Researcher: The target is a pentatricopeptide repeat-containing protein from Pentapetalae, possibly just one domain of it.

Target sequence: MAKDMNKGGFELESSTYDALISACIGLKSIRGVKRVFSYMSSNGFELDLYMRNRVLLMHVKCGMMIDARRLFVEMPEKNLVSWNMIIGGLVDSSDYAEVFRLFYIMWEESLDGGSRTFAMMIQASAGLGHIFVGRQLHT

Starting binder: MEEEEEKEYEEEKELKKEIKKILKELIYLLMKIIYVREEIERNKNEGNEEEVEELEEELRALEREVNKDREKLEKMLIKMKIREKKKKKQ

Here is the predicted structure of the unmutated complex.
Amino acid sequence: MAKDMNKGGFELESSTYDALISACIGLKSIRGVKRVFSYMSSNGFELDLYMRNRVLLMHVKCGMMIDARRLFVEMPEKNLVSWNMIIGGLVDSSDYAEVFRLFYIMWEESLDGGSRTFAMMIQASAGLGHIFVGRQLHT
Amino acid sequence: MEEEEEKEYEEEKELKKEIKKILKELIYLLMKIIYVREEIERNKNEGNEEEVEELEEELRALEREVNKDREKLEKMLIKMKIREKKKKKQ
Repeated sequence: MAKDMNKGGFELESSTYDALISACIGLKSIRGVKRVFSYMSSNGFELDLYMRNRVLLMHVKCGMMIDARRLFVEMPEKNLVSWNMIIGGLVDSSDYAEVFRLFYIMWEESLDGGSRTFAMMIQASAGLGHIFVGRQLHT
Repeated sequence: MEEEEEKEYEEEKELKKEIKKILKELIYLLMKIIYVREEIERNKNEGNEEEVEELEEELRALEREVNKDREKLEKMLIKMKIREKKKKKQ
């Protein structure tokens, strides 16, 4: 149970965290991400899926992919938004083996990809071809 | 009709199954490439030129298999993307 009965002055509101997260993303501030996440973690309450996705997004957008990956694994529930965020971050960092691995796991868990997911997978496949074939095996 | 919807479901199910199969093979090949590259570096440091040449030939064969699987995967992902677009329009 979130602190619904105690929200009146004991914890920052979810809208306040949402604004801080947006600021971290806009500024690309790694220090901001660490501080915001530390404040959220020290409150000791369970984040809902929306807020967990917001936390994940700020780590991804600031390039903190080691932390983003750990946070994603630890999420008790994931939706298509969660998967697209982490996959998109891995595509952007050219970690194509992990992109394929996470997509495989996504489908093993019976979560269908959307059109955006498939577009990212196509991008990853093309990127992989440039790494292995375009420079060393072809012209 | 009900029969056409069942046919479309089965066709999509088969496409997903093929994608899963290729993903699994591709992941394996990429991990194998990592190990072979590490072996190449170790044998270079030890001066084992004949072993390096054999390993480099193995690496090239693995990279060709990756490219073959990647091209198949790409075609199937395009089909899935098109199918998802059609679902949204309907």

Modeller: Every structure and binding outcome here is computed, not measured.

Researcher: After Arg37→His in the binder's first helix, does it bind more or less avidly?

Modeller: Far less avidly, the predictions suggest. Arg37 rests against target Phe132, whereas histidine finds no lasting contact, and binder Met80 loses target Trp107. The shorter side chain may lack the reach, though that hardly explains so large a drop. The starting design remains the running best.

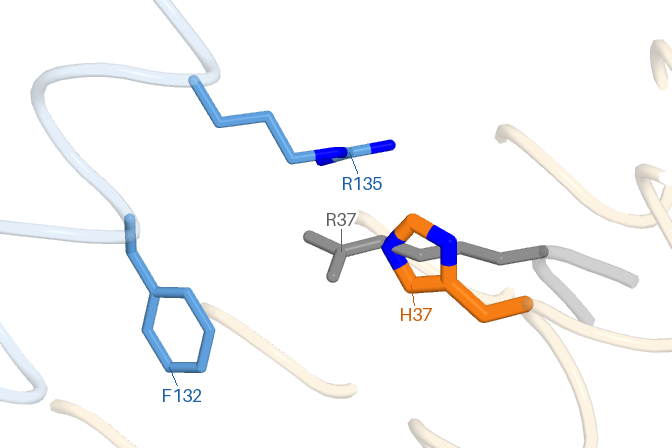
Arg37→His near target Phe132 and Arg135, with the old side chain gray, the new one orange and target residues blue. These views use one predicted model apiece and draw its polar contacts as dashes; the text goes by what most predictions agree on, which may be fewer bonds.

Researcher: Does Ile19→Glu, in the same helix, tend to improve or spoil binding?

Modeller: It is predicted to spoil it badly. Ile19 lies against target Trp107, and the mutant has no reliable placement on the target. A charged carboxylate is probably a poor cover for that aromatic ring, so Ile19 stays.

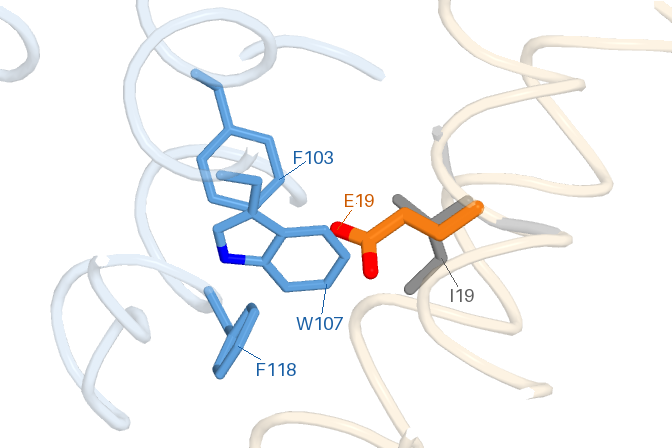
Ile19→Glu, overlaid on the earlier pose, with target Phe103, Trp107 and Phe118.

Researcher: Say whether Lys24→Gln with Leu26→Arg raises binding.

Modeller: It doesn't; predicted binding falls sharply. In the first helix, Lys24 touches target Tyr104 and Leu26 touches target Phe100, but the mutant cannot be docked with confidence. Charge beside Phe100 may be costly, although either mutation could be responsible. Neither is kept.

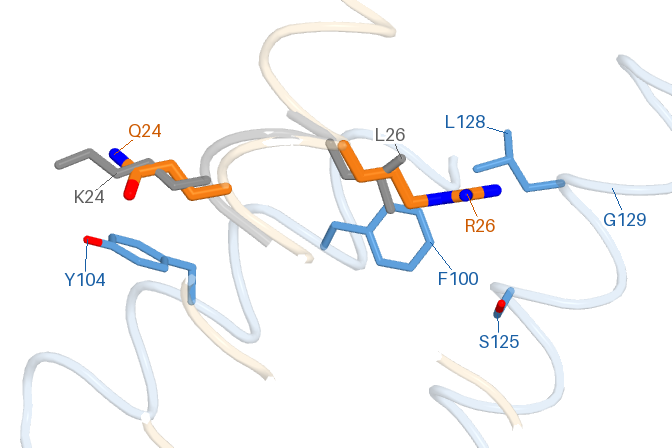
Leu26→Arg and Lys24→Gln, overlaid on the earlier pose, with target Phe100 and Tyr104.

Researcher: In the second helix, is binding tighter or looser after Glu74→Gln and Met80→Val?

Modeller: Much looser, by prediction, so both are dropped. Glu74 only grazes target Ile122, Ser125 and Ala126, while Met80 meets target Trp107 and Phe118. No dependable complex emerges. Valine might be too short for those rings, but its effect isn't isolated.

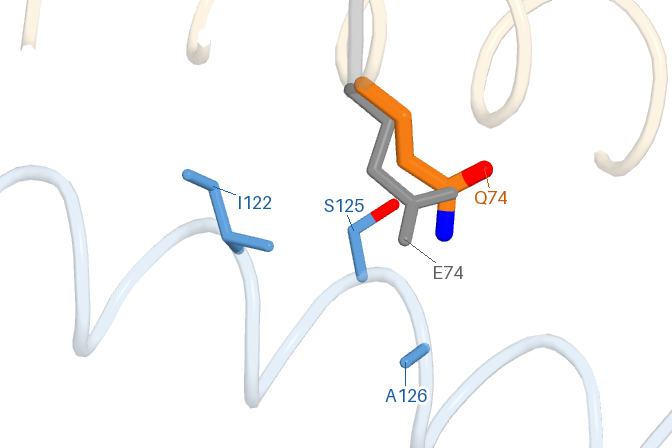
Glu74→Gln, overlaid on the earlier pose, with target Ile122, Ser125 and Ala126.

Researcher: Do Arg37→Gln and Leu77→Lys improve or spoil binding?

Modeller: They are expected to spoil it severely. Arg37 normally meets target Phe132, and Leu77, in the second helix, nestles among target Phe103, Phe118, Met121 and Ile122. The mutant's position is uncertain. Burying lysine there is plausibly expensive, but replacing Arg37 has already hurt by itself. Both are discarded.

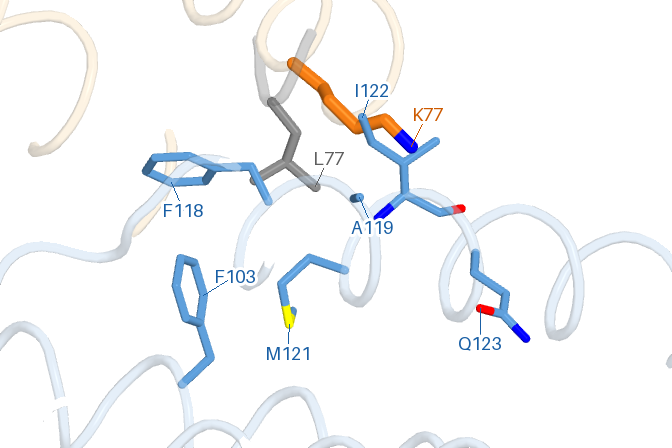
Leu77→Lys, overlaid on the earlier pose, with target Phe103, Phe118, Met121 and Ile122.

Researcher: Say whether Lys81→Ile, late in the second helix, raises binding.

Modeller: It does in the predictions, and this becomes the running best. Lysine touches target Phe118; isoleucine keeps that contact and adds target Ser115. Binder Glu74 now hydrogen-bonds to target Ser125, and binder Glu84 to Ser115, while binder Ile78, Met80 and Glu84 give up some packing. An uncharged, hydrophobic side chain probably suits the Phe118 ring better.

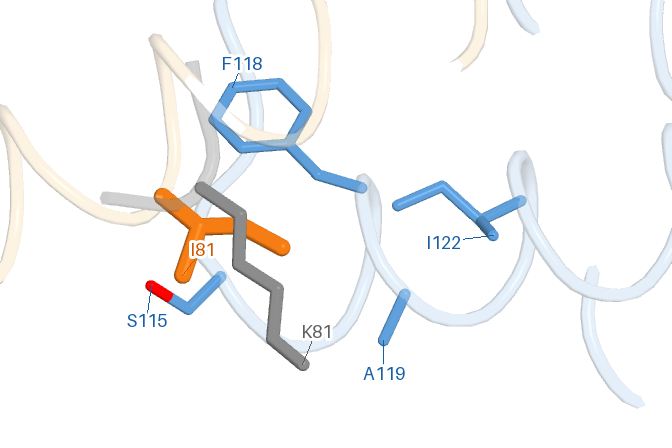
Lys81→Ile with target Ser115, Phe118, Ala119 and Ile122.

Researcher: Building on Ile81, do Lys16→Asn, Leu30→Phe and Glu74→Asp make binding more or less avid?

Modeller: Much less avid, as modelled. Asn16 stays by target Trp107 but lacks lysine's salt bridge to target Asp112. Phe30 keeps leucine's partners, target Ala97, Phe100 and Leu128, and Asp74 still bonds to target Ser125. Elsewhere, binder Lys20 loses its salt bridge to target Glu108, and binder Arg70 its bond to Ser125. No single cause stands out, and none is kept.

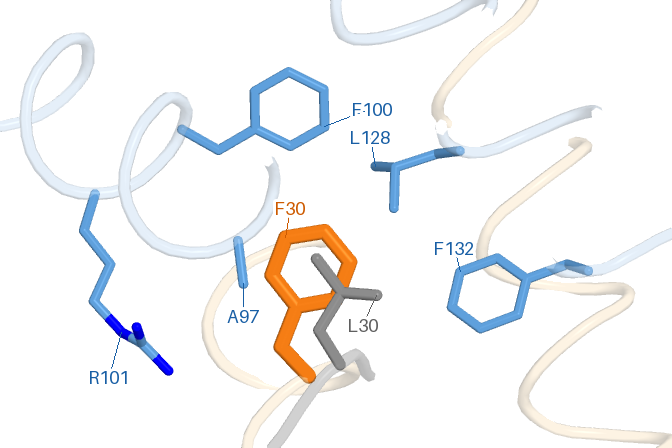
Leu30→Phe with target Ala97, Phe100, Leu128 and Phe132.

Researcher: Do Glu74→Asp, Leu77→Lys and Glu84→Ile together help or harm binding?

Modeller: They harm predicted binding greatly and are set aside. With no trustworthy complex, the bonds from Glu74 to target Ser125 and from Glu84 to target Ser115 are in doubt. Lysine again replaces Leu77 in its hydrophobic pocket, a likely but unproven cause.

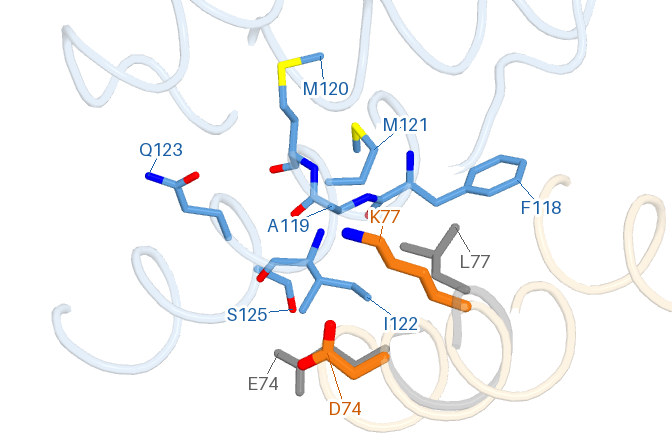
Leu77→Lys and Glu74→Asp, overlaid on the earlier pose, with target Phe118, Met121, Ile122 and Ser125.

Researcher: Say whether Ile33→Gly, in the first helix, raises binding.

Modeller: It doesn't; it lowers computed binding. Isoleucine leans on target Phe132, which glycine scarcely reaches, and binder Leu30 trades target Phe100 for Ile131. Glycine probably leaves a gap and may also loosen the helix. Ile33 stays.

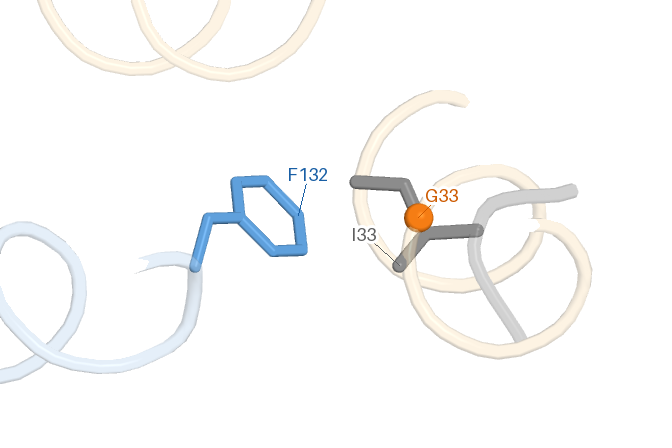
Ile33→Gly with target Phe132.

Researcher: After Ile27→Trp, Glu63→Tyr and Glu74→Ser, is binding stronger or weaker?

Modeller: Weaker, the predictions say. Ile27 spans target Phe100, Arg101 and Tyr104, but tryptophan retains only Arg101. In the second helix, Tyr63 adds target Arg135 and Gln136 to glutamate's Phe132 contact, and Ser74 still bonds to target Ser125. Lost aromatic packing at position 27 may outweigh the gains. The running best is unchanged.

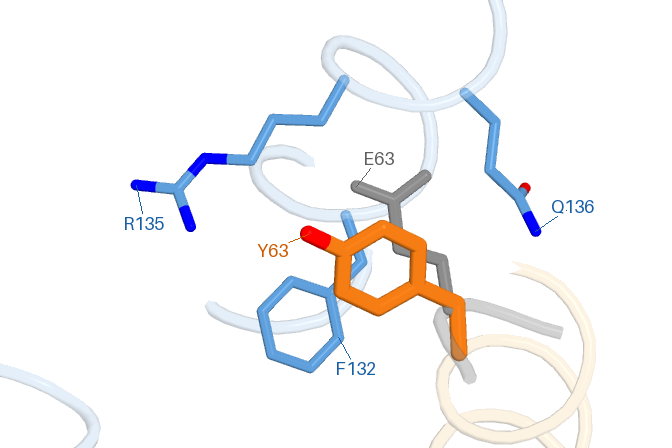
Glu63→Tyr with target Phe132, Arg135 and Gln136.

Researcher: Does Glu74→Leu alone tend to improve or spoil binding?

Modeller: It tends to spoil it in the models. Leucine touches target Ile122 and Ser125 but cannot make glutamate's hydrogen bond to the serine. Binder Arg70 also loses its bond to Ser125, and binder Ile33 loses target Phe132. This spot seems to prefer a polar partner, so Glu74 stays.

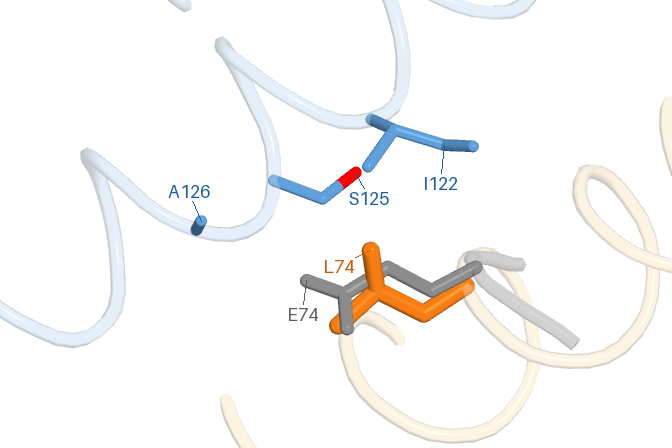
Glu74→Leu with target Ile122, Ser125 and Ala126.

Researcher: Say whether Lys16→Ser, Val66→Ile and Arg70→Glu raise binding.

Modeller: They don't; expected binding drops steeply, and all are rejected. Lys16 pairs with target Asp112, Val66 touches target Phe132, and Arg70 lies along target Ser125 and Gly129. The mutant has no convincing docked arrangement, so I can't separate the charge reversal from the other changes.

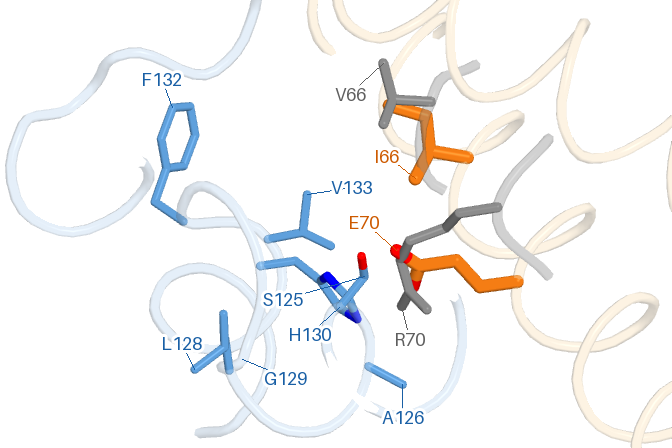
Arg70→Glu and Val66→Ile with target Ser125, Leu128, Gly129 and Phe132.

Researcher: With Leu30→Ile, Arg70→Val and Leu73→Glu, is binding more or less avid?

Modeller: Less avid by prediction, so none is carried forward. Ile30 keeps leucine's contacts. Val70 still touches target Ser125 but loses arginine's hydrogen bond there and its contact with target Gly129. Glu73 abandons target Phe100 and bonds to Ser125, which binder Glu74 no longer does. Exchanging hydrophobic packing for charge may contribute.

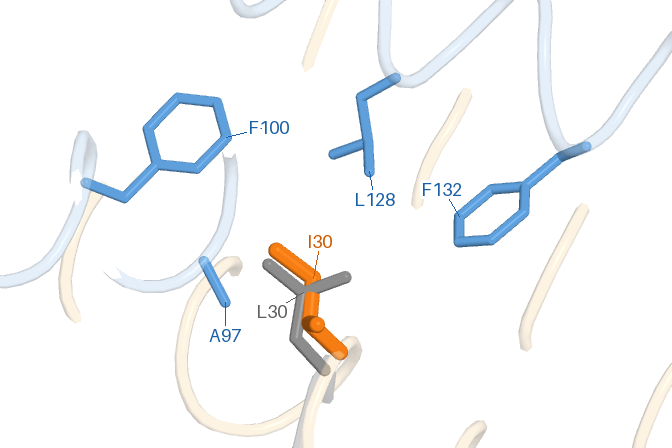
Leu30→Ile with target Ala97, Phe100, Leu128 and Phe132.

Researcher: Do Lys16→Arg, Arg60→Asn and Leu73→Phe improve or spoil binding?

Modeller: They improve predicted binding, and all join the running best. Arg16 gives up the salt bridge to target Asp112 but hydrogen-bonds with target Trp107. Asn60 brushes target Gln136 and Thr139, where arginine had no lasting contact. Phe73 extends leucine's contact with target Phe100 to Phe103 and Met121. The ring plausibly fills that hydrophobic patch better, though the credit can't be divided.

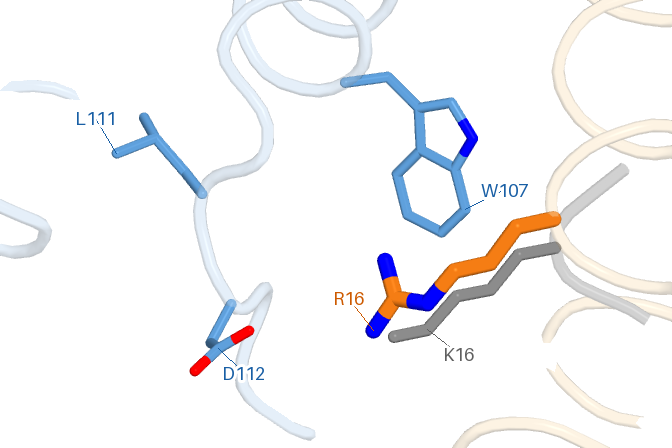
Lys16→Arg with target Trp107, Leu111 and Asp112.

Researcher: On that new design, say whether Leu59→Asn, Arg70→Trp and Glu74→Leu raise binding.

Modeller: They don't; modelled binding is far lower. Leu59 rests on target Arg135, while Arg70 and Glu74 both bond to target Ser125. The mutant cannot be placed reliably. Leu74 was unfavorable alone, and tryptophan may crowd the neighboring helix. None is kept.

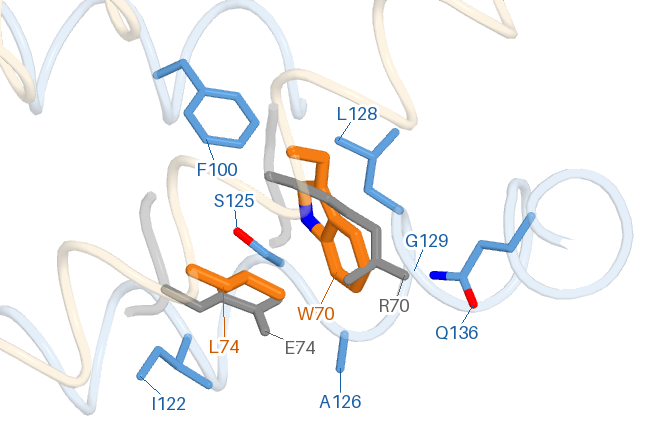
Arg70→Trp and Glu74→Leu, overlaid on the earlier pose, with target Ile122, Ser125, Leu128 and Gly129.

Researcher: After Asn67→Ile and Met80→Trp, both in the second helix, is binding tighter or looser?

Modeller: Tighter, the predictions suggest, making this the running best. Ile67 adds target Val133 to asparagine's contact with Phe132. Trp80 meets target Trp107, whereas methionine was touching Phe118. Some neighboring contacts shift, with binder Leu23 gaining target Phe100 and Leu30 losing it. Both new side chains plausibly suit their nonpolar partners, but neither is tested alone.

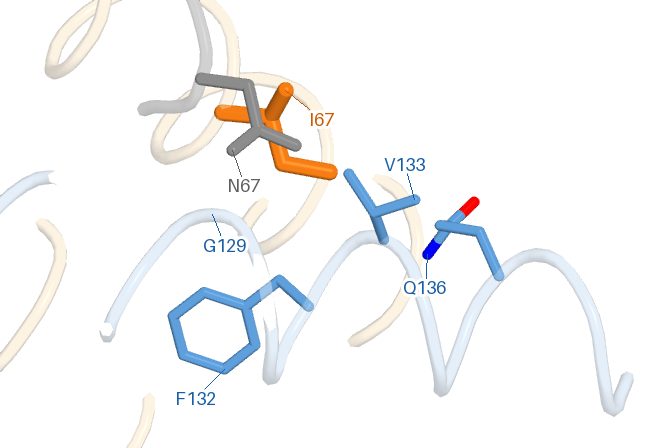
Asn67→Ile with target Gly129, Phe132, Val133 and Gln136.

Researcher: Do Leu30→Lys, Ile33→Val and Glu74→Lys improve or spoil binding?

Modeller: They are predicted to spoil it badly. Leu30 sits among target Ala97, Leu128 and Phe132, Ile33 touches Phe132, and Glu74 bonds to target Ser125. No credible complex forms in the modelling. Lysine in Leu30's hydrophobic surroundings is one possible cause. All are dropped.

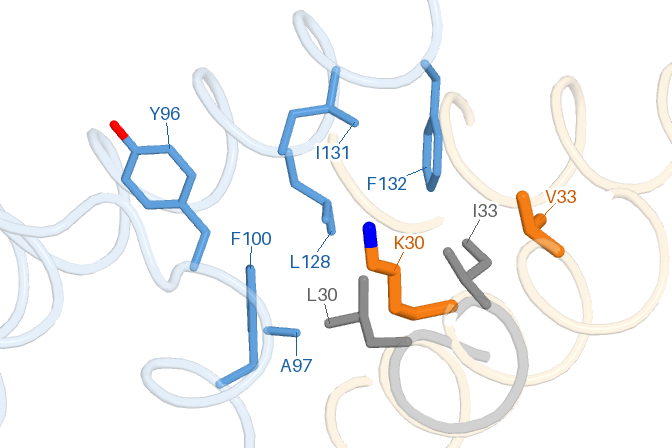
Leu30→Lys and Ile33→Val with target Ala97, Phe100, Leu128 and Phe132.

Researcher: Which design is best overall?

Modeller: The one carrying Lys16→Arg, Arg60→Asn, Asn67→Ile, Leu73→Phe, Met80→Trp and Lys81→Ile. Its predicted binding is far better than the start's, and its interface is modelled with confidence.

Final binder: MEEEEEKEYEEEKELRKEIKKILKELIYLLMKIIYVREEIERNKNEGNEEEVEELEEELNALEREVIKDREKFEKMLIKWIIREKKKKKQ

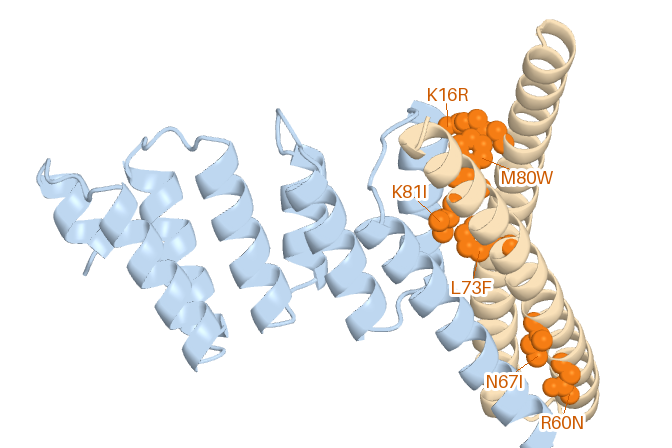
The final complex, with the target pale blue, the binder pale orange and the changed side chains as orange spheres.

Researcher: What does this target want from a binder?

Modeller: The predictions favor two helices covering its hydrophobic face. Binder Ile19 and Trp80 meet target Trp107, while binder Leu23, Ile27 and Phe73 cover target Phe100 and its neighbors. Binder Leu77 and Ile81 sit against target Phe118, and binder Leu30, Ile33, Val66 and Ile67 surround target Phe132. These positions appear to want nonpolar side chains, with aromatics accepted at 73 and 80.

Polar partners seem favored elsewhere: binder Arg70 and Glu74 at target Ser125, binder Arg16 at target Trp107, and salt bridges from binder Lys20 and Glu63 to target Glu108 and Arg135.

The predictions discourage charge at binder position 19, glycine at 33, histidine at 37 and leucine at 74. Charge at 26, 30, 73 or 77 and bulky rings at 27, 30 or 70 also look risky, though those appear only alongside other mutations.